A small alanine, flanked on its helix by arginines and a lysine, sat in the middle of the site on the target, a plasmid stabilization protein from Burkholderiaceae. A second helix added two acidic residues and a threonine. Everything said here about structures and binding came from computation, with nothing measured.

Target: MDLKFLHEALDRLETDAGFDHDLPQAVVRAYRKRLAVFRSATSRHDLLASRSLGMTCQAGGGRCRASLIDNFALVFEIVDDDSLVTVVSINSVESEMSI

Starting minibinder, 75 residues: SVVSLEEKRKVREEVSKIVMKRLKEAGPKNREEKIKLKEELMEELGKRLRKKYSSEQAEELIQYVSNMLDDIIMD

Backbone model:
């Protein structure tokens, strides 16, 4: 599936190896791994079948979440008839931090 | 840097599909098998990069892809 990023920092976390936005390196690596899964997937069904994502979506196919590591979560949306993933944010569950 | 962020994004898009396919096929269970898979992928991808790009650009992209494979394959 193709990716779109809501904020430039989310794109830069993937593309710029030296950029971490003050996130733990394990979280950044987990994030990049999740994006590789999105890029390789062909549909929402493929993503839901991935046990490693721990993916949940709101009723009606709105906003989705995938677990990362250390109580971080990846927020995204699947749009355009399962052709595009919009990467929305990385949230910290414990500290309510978000980028 | 002799490679733009846009060109790095294109490389990442293609390599992500290749790596994820090989991960599903190989199913490495331990660190030794993960290292072997990375080495095999780097040999193949390195040849492709040196064929497509200038020597200086290829060396930058090989390092970029090596770091990317660490993120995706290694824990």
């Amino acid at each position: 599936m193709d990716l779109k990023f809501l904020h430039e920092a989310l794109d830069r976390l993937e593309t710029d190896a030296g950029f971490d936005h003050d996130l733990p390196q394990a979280v950044v690596r987990a994030y990049r791994k999740r994006l590789a899964v999105f890029r390789s997937a062909t549909s929402r069904h493929d993503l839901l079948a991935s046990r490693s994502l721990g993916m949940t979506c709101q009723a009606g196919g709105g906003r989705c979440r995938a677990s990362l590591i250390d109580n971080f979560a990846l927020v995204f949306e699947i749009v355009d008839d399962d052709s595009l993933v919009t990467v929305v944010s990385i949230n910290s569950v414990e500290s309510e931090m978000s980028i | 840097s002799v490679v733009s962020l846009e060109e790095k994004r294109k490389v990442r898009e293609e390599v992500s599909k290749i790596v994820m396919k090989r991960l599903k096929e190989a199913g490495p269970k331990n660190r030794e098998e993960k290292i072997k898979l990375k080495e095999e992928l780097m040999e193949e991808l390195g040849k492709r990069l040196r064929k497509k790009y200038s020597s200086e650009q290829a060396e930058e992209l090989i390092q970029y892809v090596s770091n990317m494979l660490d993120d995706i394959i290694m824990d």

The binder's first helix lay across target D11, E14, T15, A36, V37, R39 and S40, while its third helix and tail reached T15, R29, R32, K33 and A36. Each variant was built on the current lead and compared with it. Mutated residues always belong to the binder, and the residues they touch to the target.

## Variant 1

S16E/Y64R/D71E changed a serine lying against target A36 and R39, a tyrosine hydrogen-bonded to the T15 backbone, and an aspartate paired with R32. Predicted binding was much weaker, and no reliable pose emerged. New charges at two neutral contacts may have been a poor fit.

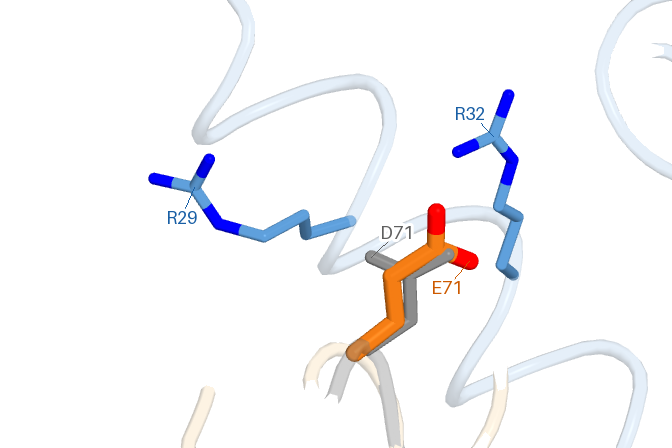
D71E near R29 and R32, overlaid on the earlier pose, with the old side chain gray, the new one orange and target residues blue. Each close-up shows one of several predicted models, with close polar atoms joined by dashes; only those that persist from model to model count as bonds in the text.

## Variant 2

S16Y/K17Q/D71Q replaced the same serine and aspartate, plus a lysine that grazed target R39 and S40. It ranked far lower, with its placement uncertain. Tyrosine may have crowded A36, and glutamine cannot form a salt bridge with R32.

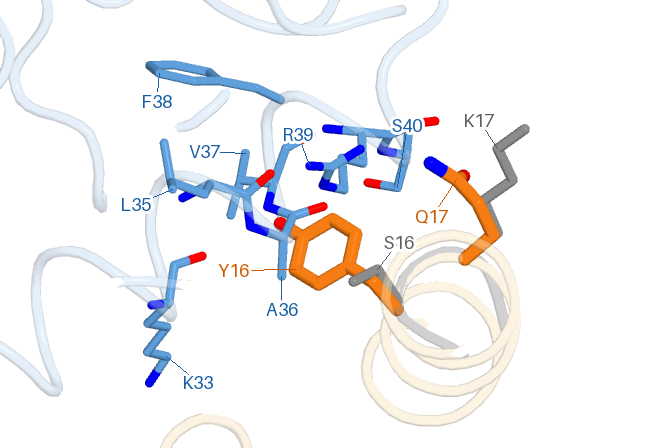
S16Y/K17Q overlaid on the earlier pose, near A36, R39 and S40.

## Variant 3

In E13M/Y64Q/I72F, the original residues had paired with target R39, bonded to T15 and rested on A36, respectively. The set was predicted to be very damaging. No trustworthy complex was obtained, though losing one ring and adding another could have spoiled the third helix's fit.

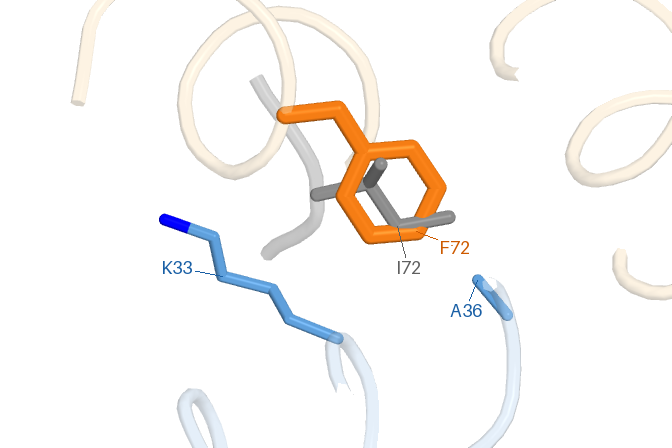
I72F beside K33 and A36.

## Variant 4

R12F/E13P/S16T altered an arginine that bonded to the target's E14 backbone but sat near the like-charged R32, along with the residues facing R39 and A36. It ranked lower and did not dock convincingly. Proline lacks a backbone NH and may have distorted the first helix.

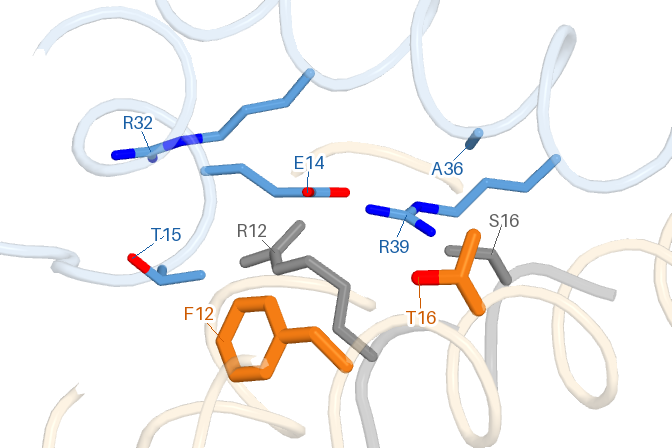
R12F/S16T with E14, R32, A36 and R39.

## Variant 5

L5P/R12F/E13A changed a leucine that only brushed target T15, the arginine on E14 and the glutamate paired with R39. Predicted binding was much stronger, and this became the current lead.

F12 packed against target E14, L35, A36 and R39, A13 touched R39, and P5 met T15. Binder K8 also reached T15, and the Y64 hydrogen bond moved to the E14 backbone, while R9 lost contact with T15 and S16 with R39. The ring plausibly covered a nonpolar patch and removed repulsion from R32, although no mutation was tested alone. R12F had also appeared in variant 4, so its companions evidently mattered.

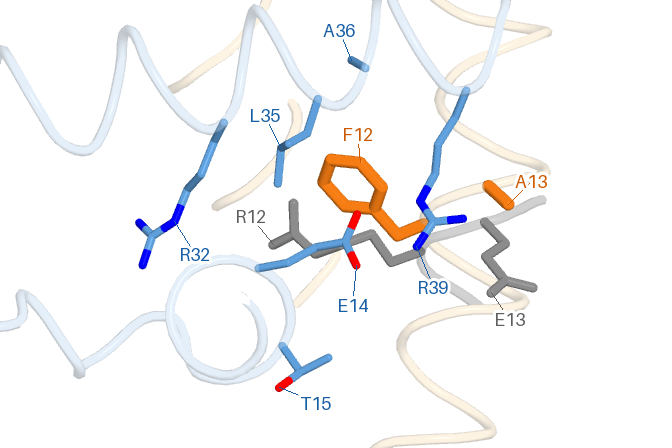
R12F/E13A among E14, R32, L35, A36 and R39.

## Variant 6

F12V/A13K/D75N replaced the new ring, the alanine on target R39 and the aspartate paired with K33. The variant ranked far lower and had no dependable pose. Valine probably covered less of the patch, and lysine risked repelling R39.

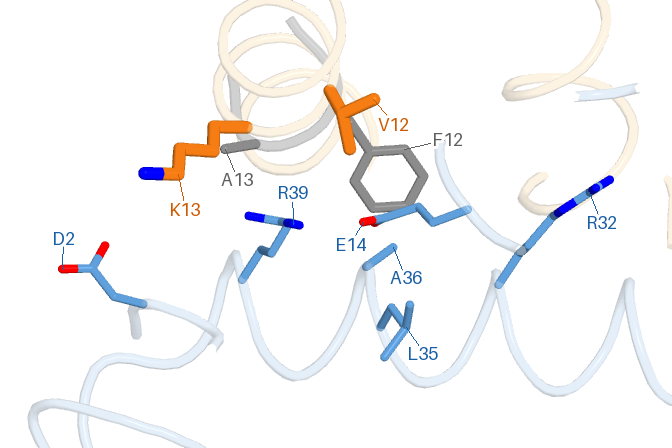
F12V/A13K near E14, L35, A36 and R39.

## Variant 7

F12K/S16M/K17H targeted the ring and the residues touching target A36 and S40. Modelled binding was far weaker, with the geometry unresolved. A charged lysine seems ill suited to a nonpolar patch between arginines.

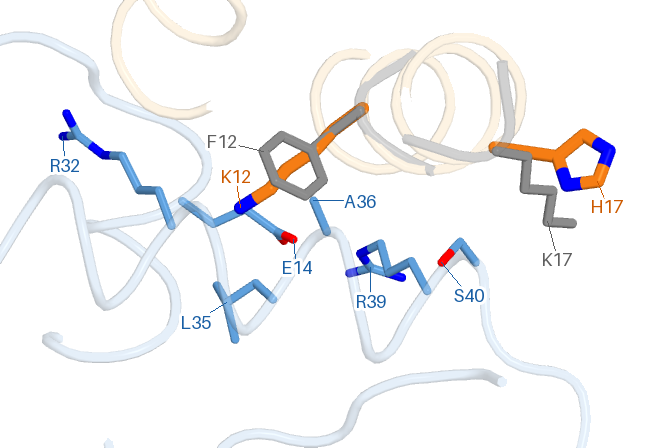
F12K/K17H overlaid on the earlier pose, near L35, R39 and S40.

## Variant 8

K8Y/A13L put bulkier side chains where lysine had met target T15 and alanine had met R39. The pair was predicted to be highly damaging, and the binder found no clear position. F12 was retained, so crowding beside it is one possible cause.

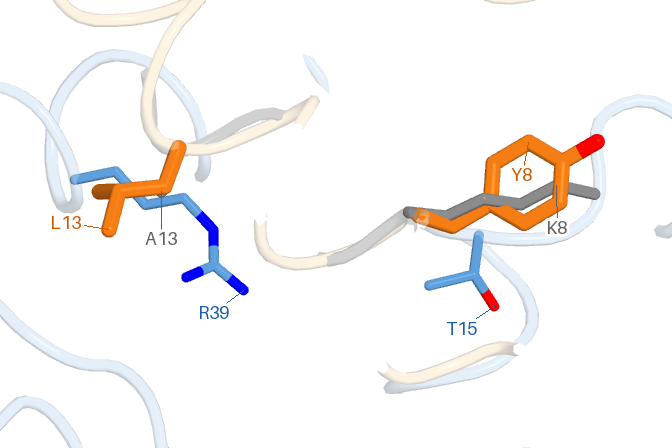
K8Y/A13L with T15 and R39.

## Variant 9

F12D/D75E exchanged the ring over target L35 and A36 for an acid and lengthened the partner of K33. It ranked much lower, without a credible pose. Despite the nearby arginines, aspartate would offer little nonpolar surface and could repel E14.

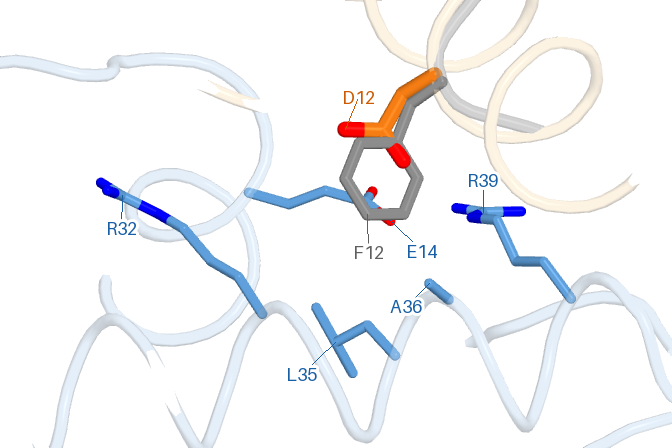
F12D overlaid on the earlier pose, near E14, L35 and R39.

## Variant 10

F12Y/D71Y added a hydroxyl to the ring on the target's L35 patch and replaced the acid paired with R32. Predicted binding became much weaker. Y12 touched E14 and R39 and bonded to the R32 backbone, but left L35 and A36. Y71 packed on R32 and K33, and D75 gained a salt bridge with R29. These gains apparently did not offset the lost packing and R32 pairing.

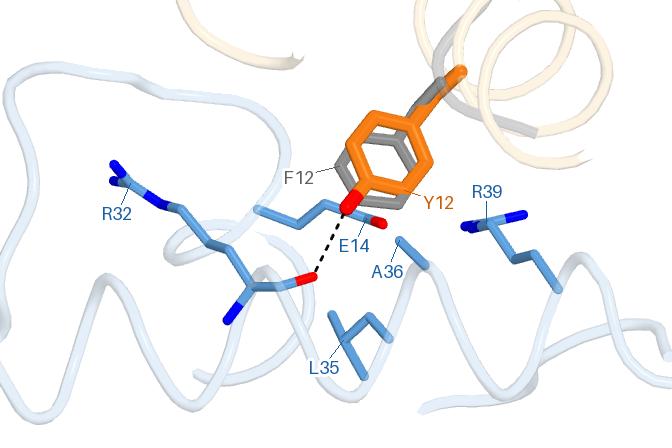
F12Y with E14, R32, L35, A36 and R39.

## Variant 11

F12M/A13V/D75P changed the ring, its neighbor on target R39 and the tail's link to K33. The combination ranked far lower, and its binding mode was uncertain. Flexible methionine may not replace a flat ring, and proline cannot pair with lysine.

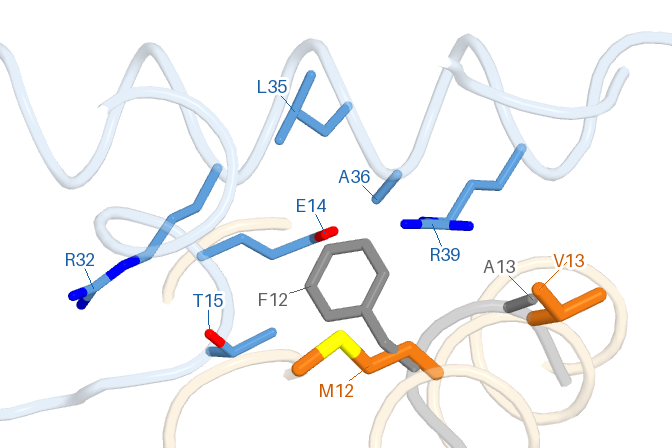
F12M/A13V near E14, L35, A36 and R39.

## Variant 12

F12Y/D71S again altered the ring on target L35 and A36 and the acid on R29 and R32. It was predicted to be severely damaging. Y12 kept only E14 and S71 only R29, though K8 gained a hydrogen bond to the T15 backbone. Lost nonpolar packing and the missing salt bridge were both plausible causes.

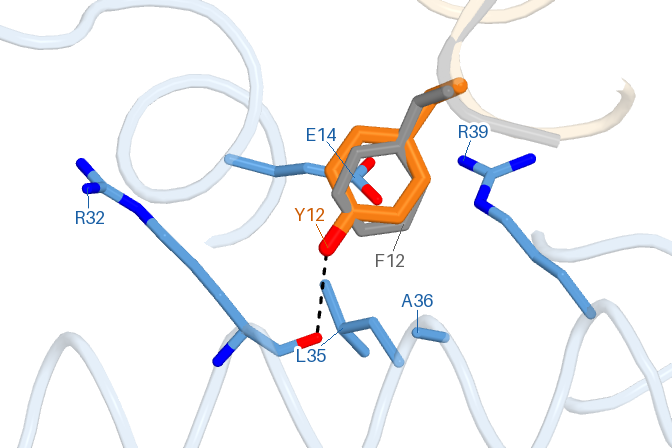
F12Y near E14, L35 and A36.

## Variant 13

P5I/A13V/Y64E replaced the proline on target T15, the alanine on R39 and the tyrosine spanning E14 and T15. Expected binding was much weaker, and no pose could be trusted. Glutamate at 64 would have brought like charge toward E14.

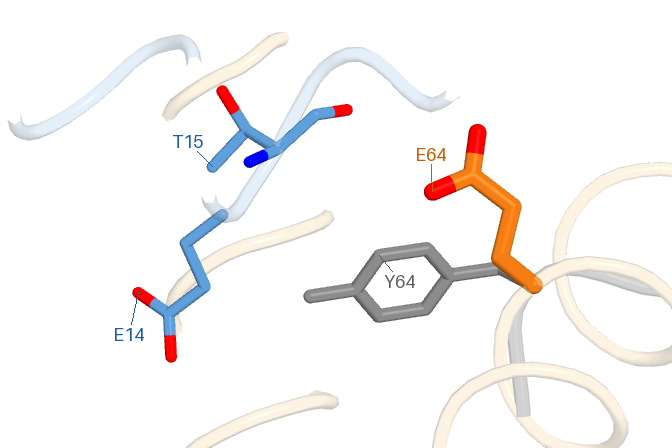
Y64E beside E14 and T15.

## Variant 14

K8L/F12R removed the lysine on target T15 and restored arginine in place of the ring on L35 and A36. This ranked far lower. L8 made no lasting contact. R12 formed a salt bridge with E14, but missed L35 and A36 and approached the positive R39, probably a poor exchange.

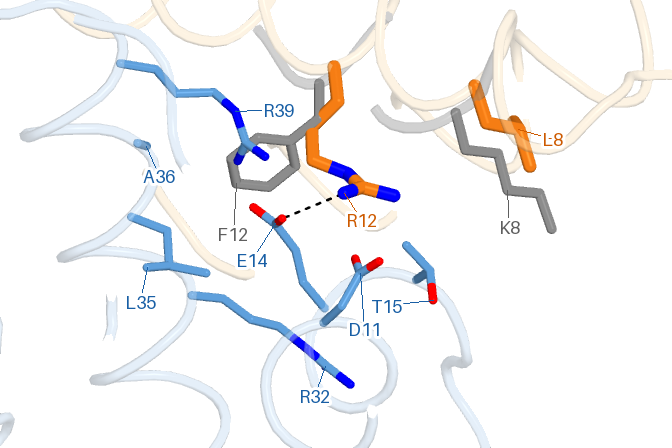
K8L/F12R with E14, T15, L35 and R39.

## Variant 15

K8L/F12Y changed the same two contacts, this time leaving D71 intact alongside the tyrosine. Predicted binding was again far weaker. L8 touched target T15, while Y12 shifted onto E14 and T15 and bonded to the E14 backbone, a bond Y64 lost. All three Y12 variants lacked its packing on L35 and A36, suggesting that the hydroxyl did not suit that patch.

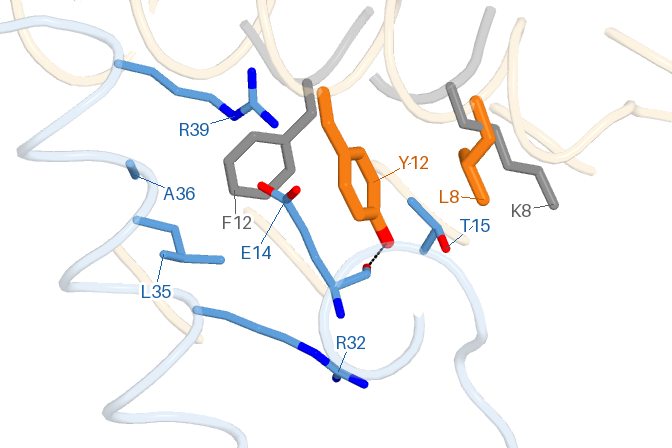
K8L/F12Y around E14, T15, L35 and A36.

## Variant 16

R9E/Y64L reversed the charge paired with target D11 and replaced the tyrosine on E14 and T15. The pair was predicted to be strongly damaging and gave no reliable complex. E9 would be expected to repel D11, and leucine has no hydroxyl to offer E14.

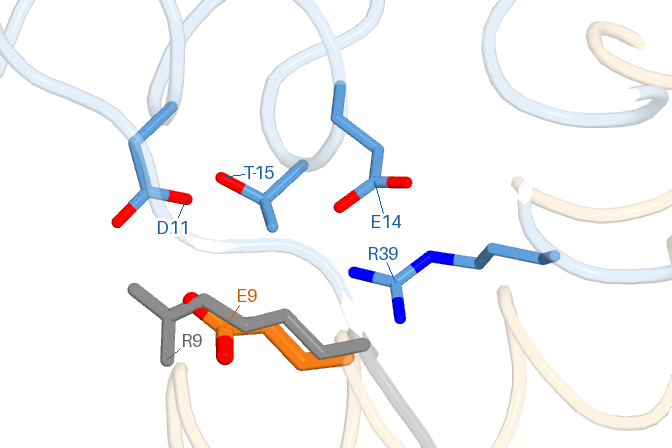
R9E overlaid on the earlier pose, near D11 and E14.

## Variant 17

F12W/S16L enlarged two residues that both rested on target A36. It ranked much lower, with no convincing placement. The extra bulk may have held the helices apart.

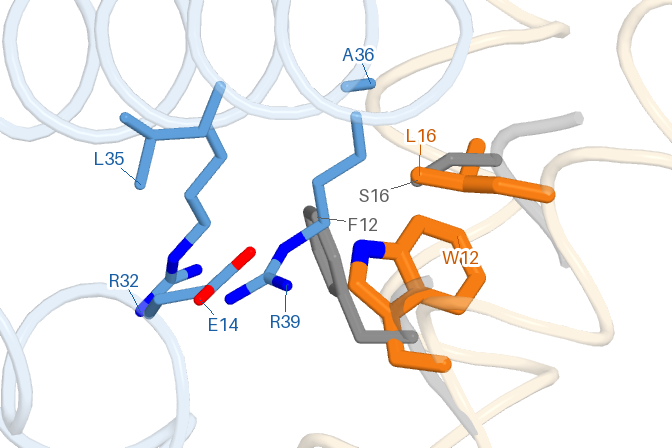
F12W/S16L near L35, A36 and R39.

## Variant 18

M20I/A26V changed a methionine lying on target A36, V37 and S40, and an alanine with no stable target contact. The pair was predicted to be advantageous and became the current lead. I20 kept the same three partners and V26 stayed clear of the target, so the contacts did not explain the gain. The less flexible isoleucine may have fitted more snugly, or valine may have helped the binder's own packing.

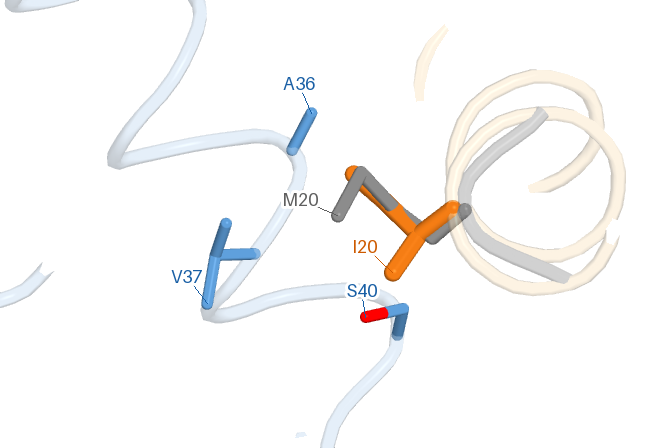
M20I against A36, V37 and S40.

## Variant 19

S55P/Y64F/N67S altered a serine away from the interface, the tyrosine on target E14 and T15, and an asparagine skimming target A17. Predicted binding was weaker. F64 still packed on T15 but lost the hydrogen bond to E14, while the other two contacts were unchanged. The missing hydroxyl was a likely cost, though proline may also have disturbed the third helix.

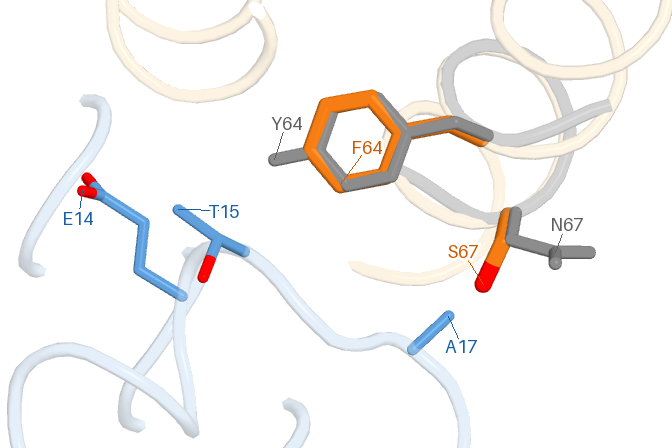
Y64F/N67S with E14, T15 and A17.

## The resulting design

Variant 18, carrying L5P/R12F/E13A/M20I/A26V, was the best overall. It ranked far above the start, and its interface was predicted with confidence.

Final sequence: SVVSPEEKRKVFAEVSKIVIKRLKEVGPKNREEKIKLKEELMEELGKRLRKKYSSEQAEELIQYVSNMLDDIIMD

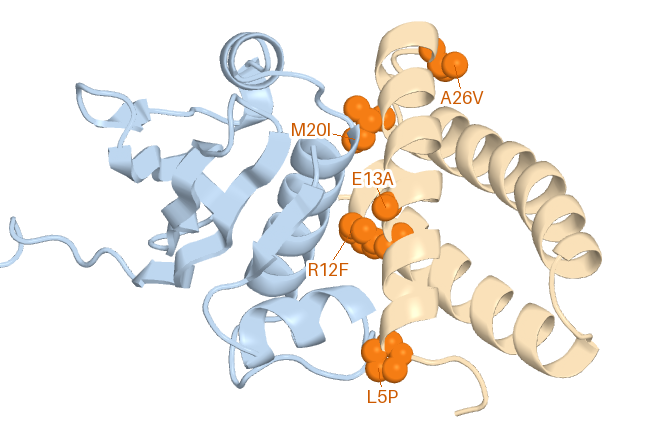
The final complex, with the target pale blue, the binder pale orange and the side chains that differ from the start as orange spheres.

## What the target wants

The predictions favored nonpolar packing around target A36: phenylalanine at binder position 12, reaching E14, L35, A36 and R39, and isoleucines at 20 and 72. Small residues, A13 and S16, accompanied the ring. Around this core, they favored complementary charges, with binder R9 on target D11, D71 on R32 and D75 on K33. Binder Y64 supplied a hydrogen bond to the E14 backbone and, with K8, packed on T15.

The predictions argued against replacing F12, even with tyrosine or tryptophan, and against adding bulk at 13 or 16, proline at 13, or losing the Y64 hydroxyl or the outer salt bridges. Every variant combined mutations, so these position-by-position preferences remain inferences.